# Side-chain edits in a minibinder for a Nif11 domain-containing protein

The site on this target, a Nif11 domain-containing protein from Candidatus Nomurabacteria, mixes hydrophobic and charged side chains across helices and loops. A binder must therefore cover nonpolar surface without stranding nearby charges away from water or a partner.

Target sequence: MSIWEQIRRPSFGKPDRLSENSPIFQKYFLIMLRRTILEKKFPFYESYQRHSVEQAMKAGPEDDIEPLIAEVAEYEKKLKNKKSAELIKFAKEEGLELTDEEIQAAKNDAKDVLIHDPEL

Starting binder, 85 residues: SSEEASREVKANMKELKEAAKAGDDRGAMRLTIAIIKIIKTNGSAALSGLSKSQLVSEVEELILSEDDDQVVPLIIILLAVVDSV

Structure prediction before any mutation:
């Protein structure tokens, strides 16, 4: 049984963390918006995130920095220090415009992490 | 034993806070995963002798202070796991 299957729990999440005014919700919503932009920019981004987690678990030396991995890391830096409105504007300027449905999906994903079985 | 599990949680939380302060994202990921595993394996025994409310506050503080796309989701999972026991 993988660690991700073991993390699943039925009683996760408190109502106050689900409020859109909650700093924890706002932080995870911001992270989910960045993930949405990165997935639009890099179709392999989900595999990239899984690889990073697996490498951290192995505790081995990080010998396989590929040019593509460096490009993703460099783009991630462009998204940091931006609030959600700034990210939405930036995505539009980059030709990666977020639809209302995509923005709502990011909010729903943030709530799902705080309630059920968060994906990484 | 429950005392050993809770000592490991406490020690790893200290190291996690240090890794986060140092900007050691890979270390922060590894330590977060380690704490999650200890709690998932031992349940409430992993928090024996620890203040759950203080641990929750420490984890929330880390979530708010961190800004890495791989680290933050893992720390949020840790919050969920701590909160569940």

All structures and binding outcomes were computed, and none was measured. Each variant was compared with the parent sequence, meaning the best design up to that point, and edits were discarded unless stated otherwise.

## Helix 4 and the flanking helices

Pro73 to Thr with Ser84 to Asn, both in binder helix 4, rendered the binder far stickier toward the target in the model. Pro73 had packed against target Tyr28 and Ile31, whereas Thr73 kept only Tyr28. Asn84 grazed target Lys14, where serine had made no steady contact. The binder shifted: its Asp69 gained target Ile31 and a salt bridge to Lys80, while its Asp67 exchanged target Arg34 for Lys80. Removing proline may have relaxed the helix, but neither edit was tested alone. Both entered the parent sequence.

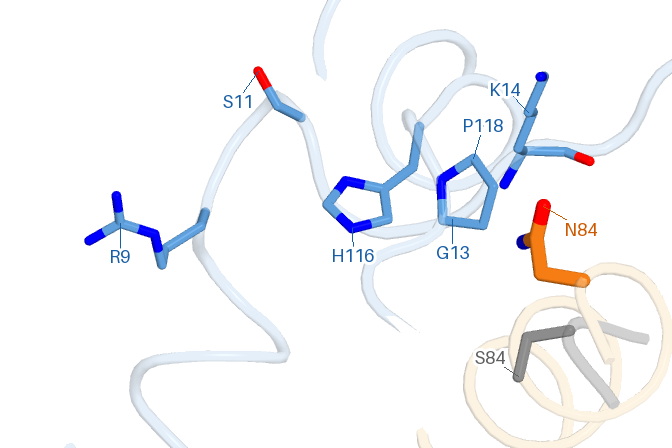
Ser84 to Asn near target Lys14, His116 and Pro118, with the old side chain gray, the new one orange and target residues blue. Throughout, dashed lines are the polar contacts of just the one model drawn; the text follows the consensus of the predictions, so the two can differ.

The binder bearing Met29 to Glu, in helix 2, was predicted to stick less well than the parent sequence. Methionine had rested on target Val53 and Ala56, but glutamate only brushed Ser52 and Ala56, and the pose moved. A carboxylate probably suited this nonpolar patch poorly.

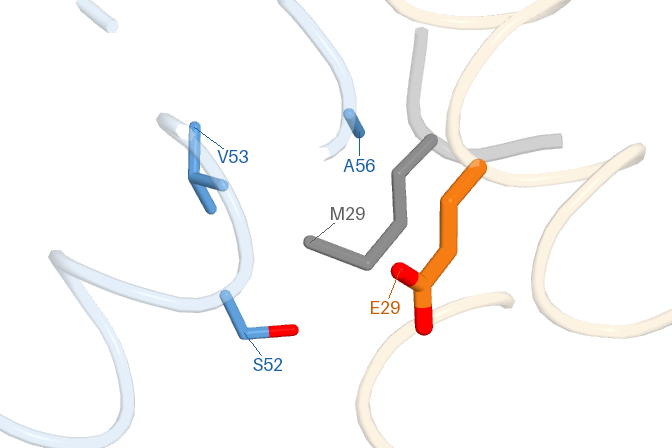
Met29 to Glu beside target Ser52, Val53 and Ala56.

One would expect the Ile36 to Val variant to bind about as tightly as the parent sequence. This helix 2 residue gave up only a glancing contact with target Ile3, which apparently contributed little.

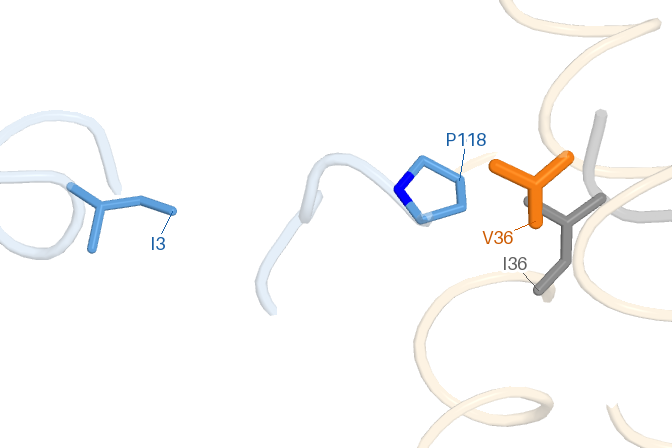
Ile36 to Val near target Ile3 and Pro118.

Lys40 to Asn in helix 2, with Leu64 to Ala in helix 3, was predicted to weaken binding. Position 40 lost a marginal contact with target Gln6. Ala64 kept the backbone hydrogen bond to target Lys27 but lacked leucine's packing on Pro23 and Ile24, and the binder shifted. The lost hydrophobic cover was the likelier cause, although the edits were not separated.

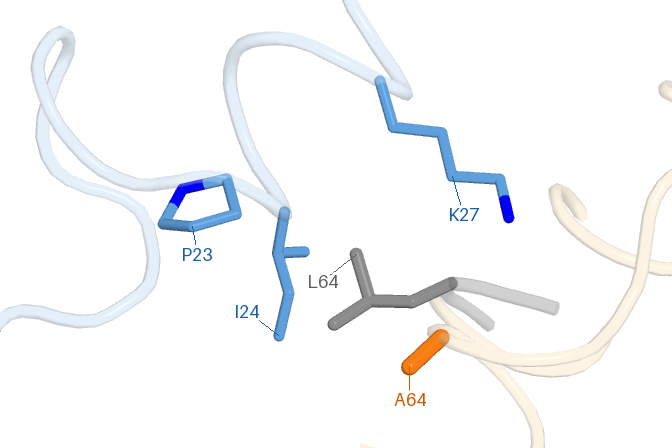
Leu64 to Ala beside target Pro23, Ile24 and Lys27.

## The central helical contacts

Asp69 to Glu, early in helix 4, left the modelled binder far less sticky. Aspartate had formed salt bridges with target Arg34 and Lys80. Glutamate lost both, reaching Arg35, Met32 and Gln49 instead, and in the shifted pose binder Ile63 lost its backbone hydrogen bond to target Lys27. Charge alone evidently did not suffice, as one extra methylene seemed to misplace the carboxylate.

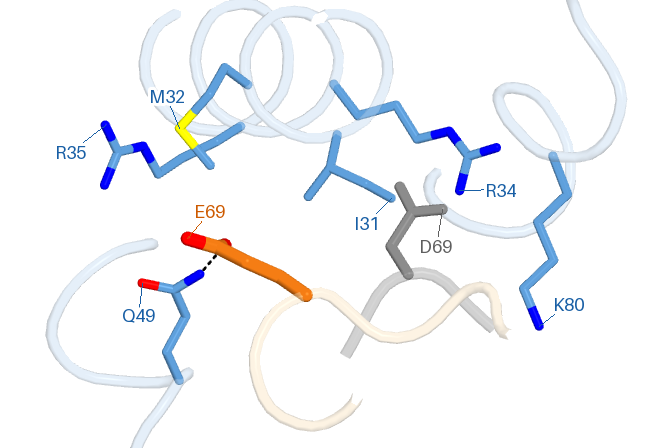
Ile31, Arg34, Arg35 and Lys80 of the target surround the Asp69 to Glu edit.

With Ile76 to Val, also in helix 4, the binder was predicted to stick about as well as the parent sequence. Valine retained target Tyr28 and exchanged Ile24 for Val113, so a smaller beta-branched side chain appeared adequate.

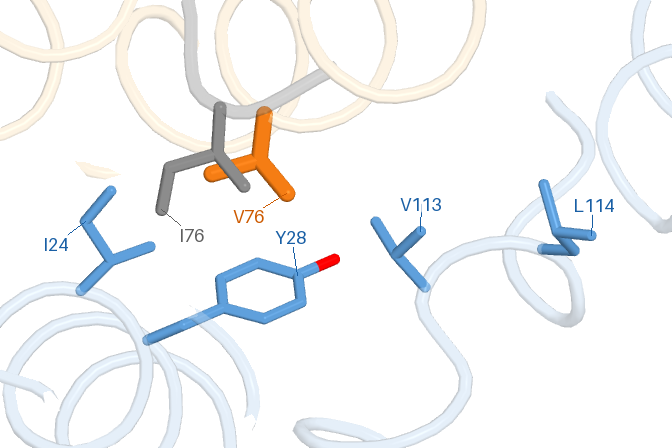
Ile76 to Val among target Ile24, Tyr28 and Val113.

The variant combining Met29 to Ile and Ser65 to Ala would be expected to bind roughly as tightly as the parent sequence. Unlike glutamate, isoleucine preserved the packing on target Val53 and Ala56, suggesting that nonpolar character mattered more than exact shape. Position 65, in helix 3, still only skimmed target Lys27.

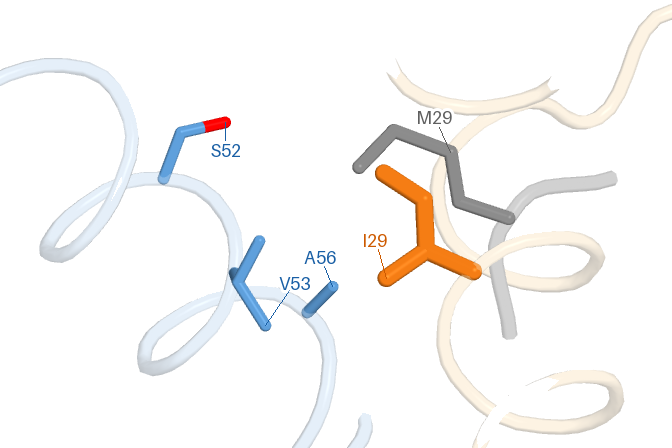
Met29 to Ile beside target Ser52, Val53 and Ala56.

Val72 to Arg with Thr73 to Trp was predicted to weaken binding greatly. These helix 4 neighbours had lain against the target, valine on Lys27 and Ile31 and threonine on Tyr28. No reliable complex emerged for the variant. Crowding was plausible, as was repulsion between the arginine and target Lys27, but neither edit could be singled out.

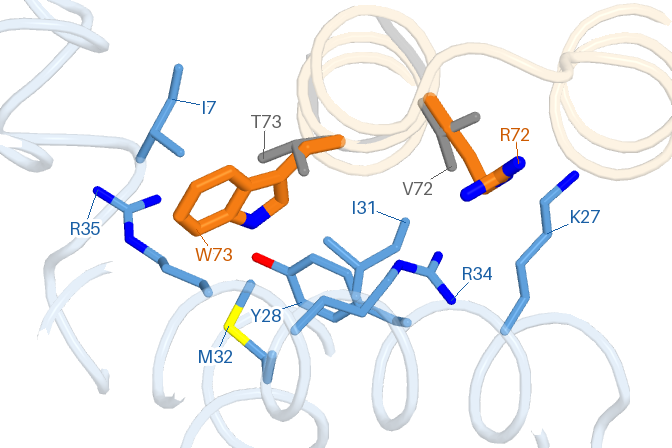
Val72 to Arg and Thr73 to Trp, laid onto the earlier design's pose near target Lys27, Tyr28 and Ile31.

Ile39 to Asn, in helix 2, made the binder less sticky in the calculations. Neither residue steadily touched the target, so the contacts offered no explanation. Asparagine may have destabilized the binder's own helix.

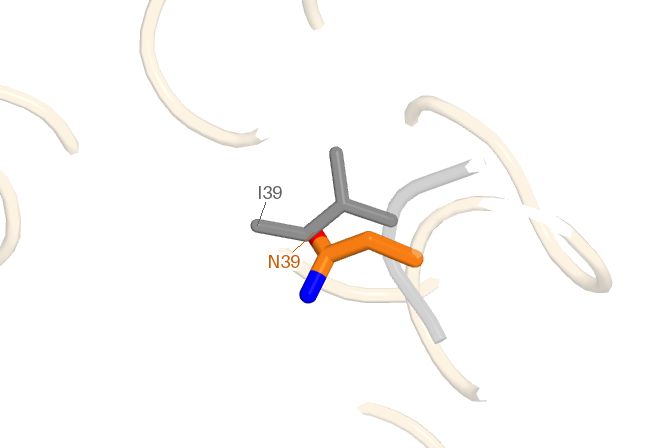
Ile39 to Asn, with no target residue close enough to be drawn.

The binder bearing Arg26 to Thr and Val72 to Trp was modelled as sticking far worse than the parent sequence. Arg26, in helix 2, had packed on target Gln55 and Ala56, but the variant could not be placed on the target with confidence. This second result with a large residue at 72 suggested limited room beside target Lys27 and Ile31, although both involved another edit.

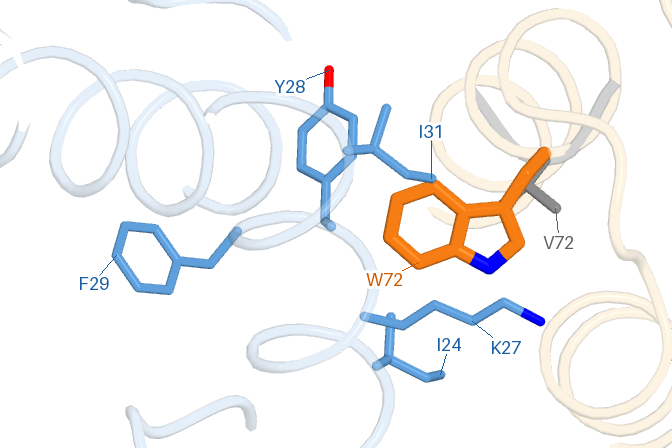
Val72 to Trp, laid onto the earlier design's pose near target Lys27, Tyr28 and Ile31.

## The interface rim and the length of helix 4

One would expect Arg26 to Glu with Val81 to Met to loosen binding. Glu26 lost target Ala56 and scarcely reached Gln55, while position 81, late in helix 4, made no steady contact either way. Lost packing and a negative charge near target Glu62 could account for this, though a contribution from methionine was not excluded.

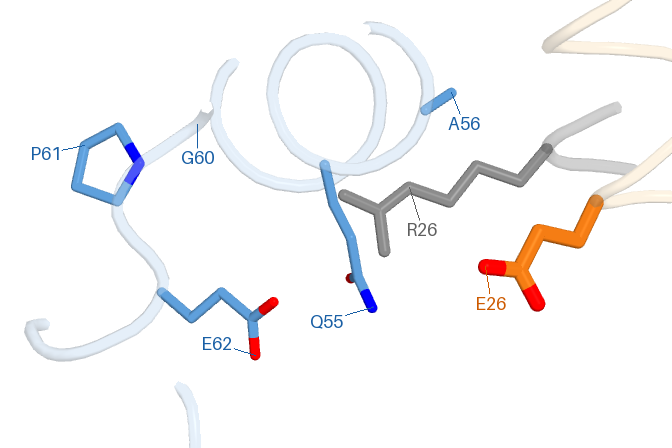
Arg26 to Glu near target Gln55, Ala56 and Glu62.

Lys40 to Tyr was predicted to leave binding essentially unchanged. The faint contact with target Gln6 disappeared, and the ring found no steady partner. Binder Ala80 gained packing on target Val113, without evident benefit.

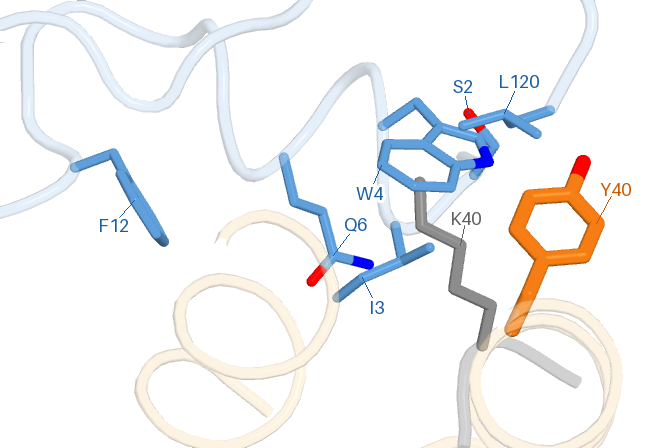
Lys40 to Tyr near target Ile3, Trp4 and Gln6.

Asp69 to Tyr with Val81 to Asp rendered the modelled binder much less sticky. Tyrosine packed on target Ile31, Arg35 and Gln49 but forfeited the salt bridges to Arg34 and Lys80, while Asp81 had no steady partner. The binder shifted, and its Ile63 and Val72 lost contacts with target Lys27. The resemblance to the glutamate variant implicated position 69, although Asp81 may have contributed.

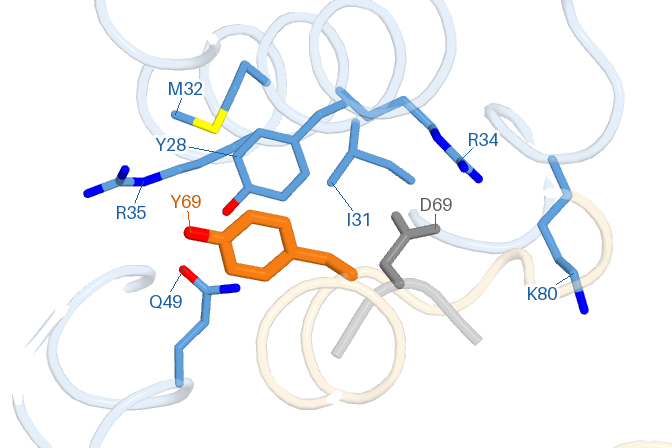
Asp69 to Tyr among target Ile31, Arg34, Arg35, Gln49 and Lys80.

With Asp68 to Glu and Ile76 to Leu, the binder was predicted to stick far worse than the parent sequence. It adopted a different pose, in which loop residue 68 lost its light contact with target Lys80, and Leu76 left target Ile24 and Tyr28 to graze Gln49 and Val53. Since valine had been tolerated, leucine's different branching may have fitted poorly, but Glu68 could also have been responsible.

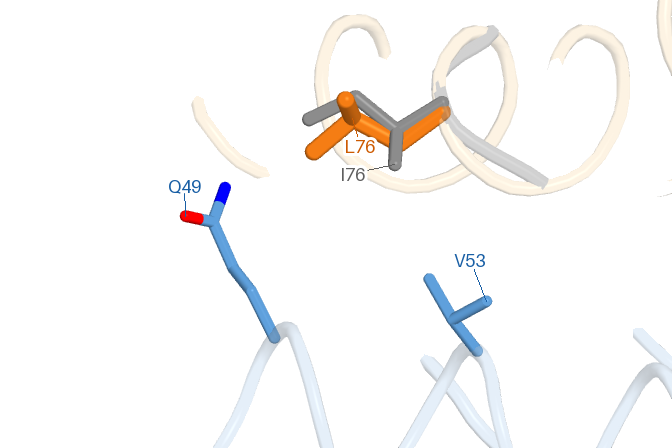
Ile76 to Leu near target Gln49 and Val53, with the old binder laid onto the new pose.

The variant with Gln70 to Ser and Ala80 to Leu, both in helix 4, would be expected to bind more weakly. Glutamine had packed on target Gln49 and hydrogen-bonded to its backbone, and the shorter serine did neither. Leucine, unlike alanine, packed against target Phe12 as well as Val113. That added contact either failed to compensate or was itself unfavorable.

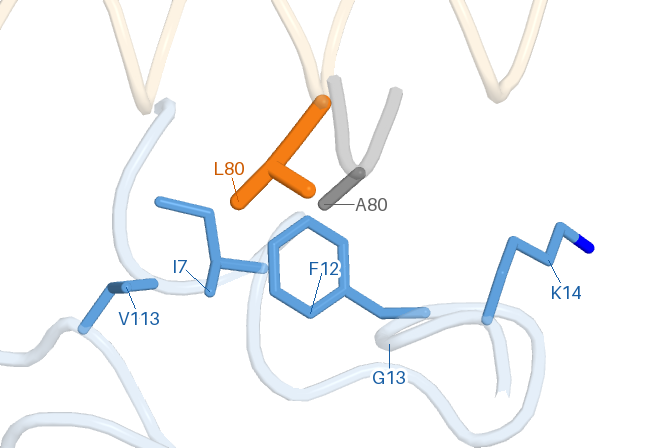
Ala80 to Leu near target Ile7, Phe12 and Val113.

Ser65 to Thr was predicted to make little difference to binding. Like serine and alanine, threonine only brushed target Lys27, consistent with a permissive edge position.

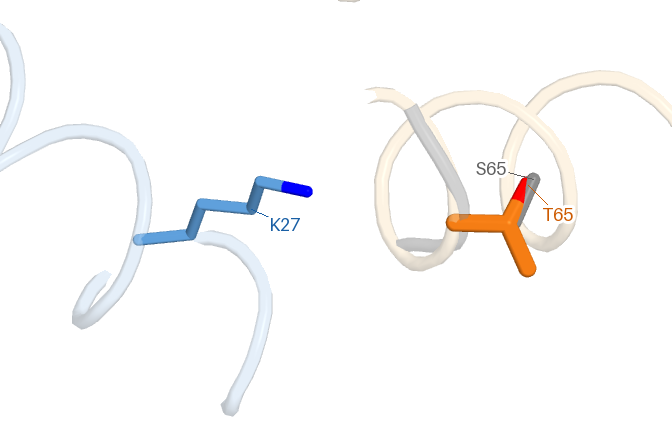
Ser65 to Thr beside target Lys27.

Ile77 to Lys, in helix 4, made the binder stickier in the model. Isoleucine had packed on target Ile7, whereas lysine lay against Pro118 and hydrogen-bonded to the backbone of Glu119 in the target's acidic tail. Binder Leu79 gained target Leu114, and binder Ala80 and Val81 gained Pro118, while binder Glu60 and Leu64 released target Ile24. A long aliphatic stem ending in an amine probably helped secure the tail. The edit was retained.

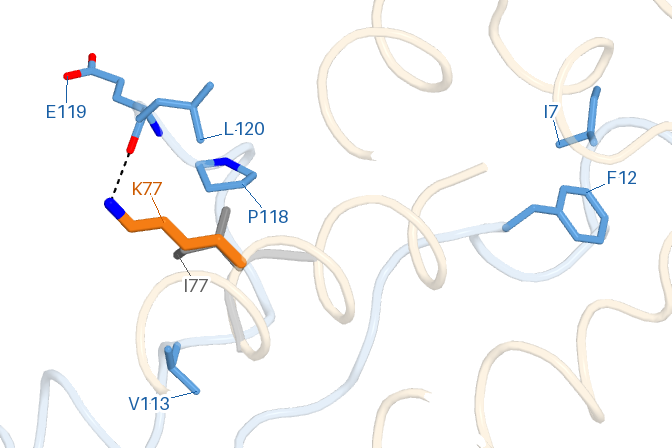
Ile77 to Lys near target Ile7, Pro118, Glu119 and Leu120.

## The assembled interface

The best design combined Pro73 to Thr, Ser84 to Asn and Ile77 to Lys. It had a confidently modelled interface and was predicted to bind far better than the starting binder.

Final sequence: SSEEASREVKANMKELKEAAKAGDDRGAMRLTIAIIKIIKTNGSAALSGLSKSQLVSEVEELILSEDDDQVVTLIIKLLAVVDNV

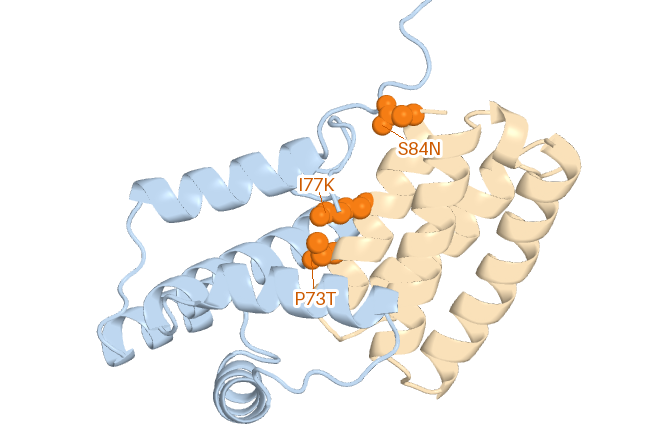
The whole final complex, with the target pale blue, the binder pale orange and side chains that differ from the start as orange spheres.

The predictions favored an interface carried by binder helix 4: Asp69 between target Arg34 and Lys80, compact Val72 and Thr73 against target Lys27, Ile31 and Tyr28, isoleucine or valine at 76, and Lys77 along the target's tail. On the flanks they favored methionine or isoleucine at 29, over target Val53 and Ala56. Evidence from paired edits also supported keeping binder Arg26, Leu64 and Gln70.

Binder positions 36, 40 and 65 tolerated some change, although in the final complex Ile36 packed on target Leu120 and Lys40 paired with target Asp117. The predictions argued against lengthening Asp69, placing an acid at 29 or putting asparagine at 39. Less directly, they disfavored bulk at 72 and 73, an acid at 26 and leucine at 76.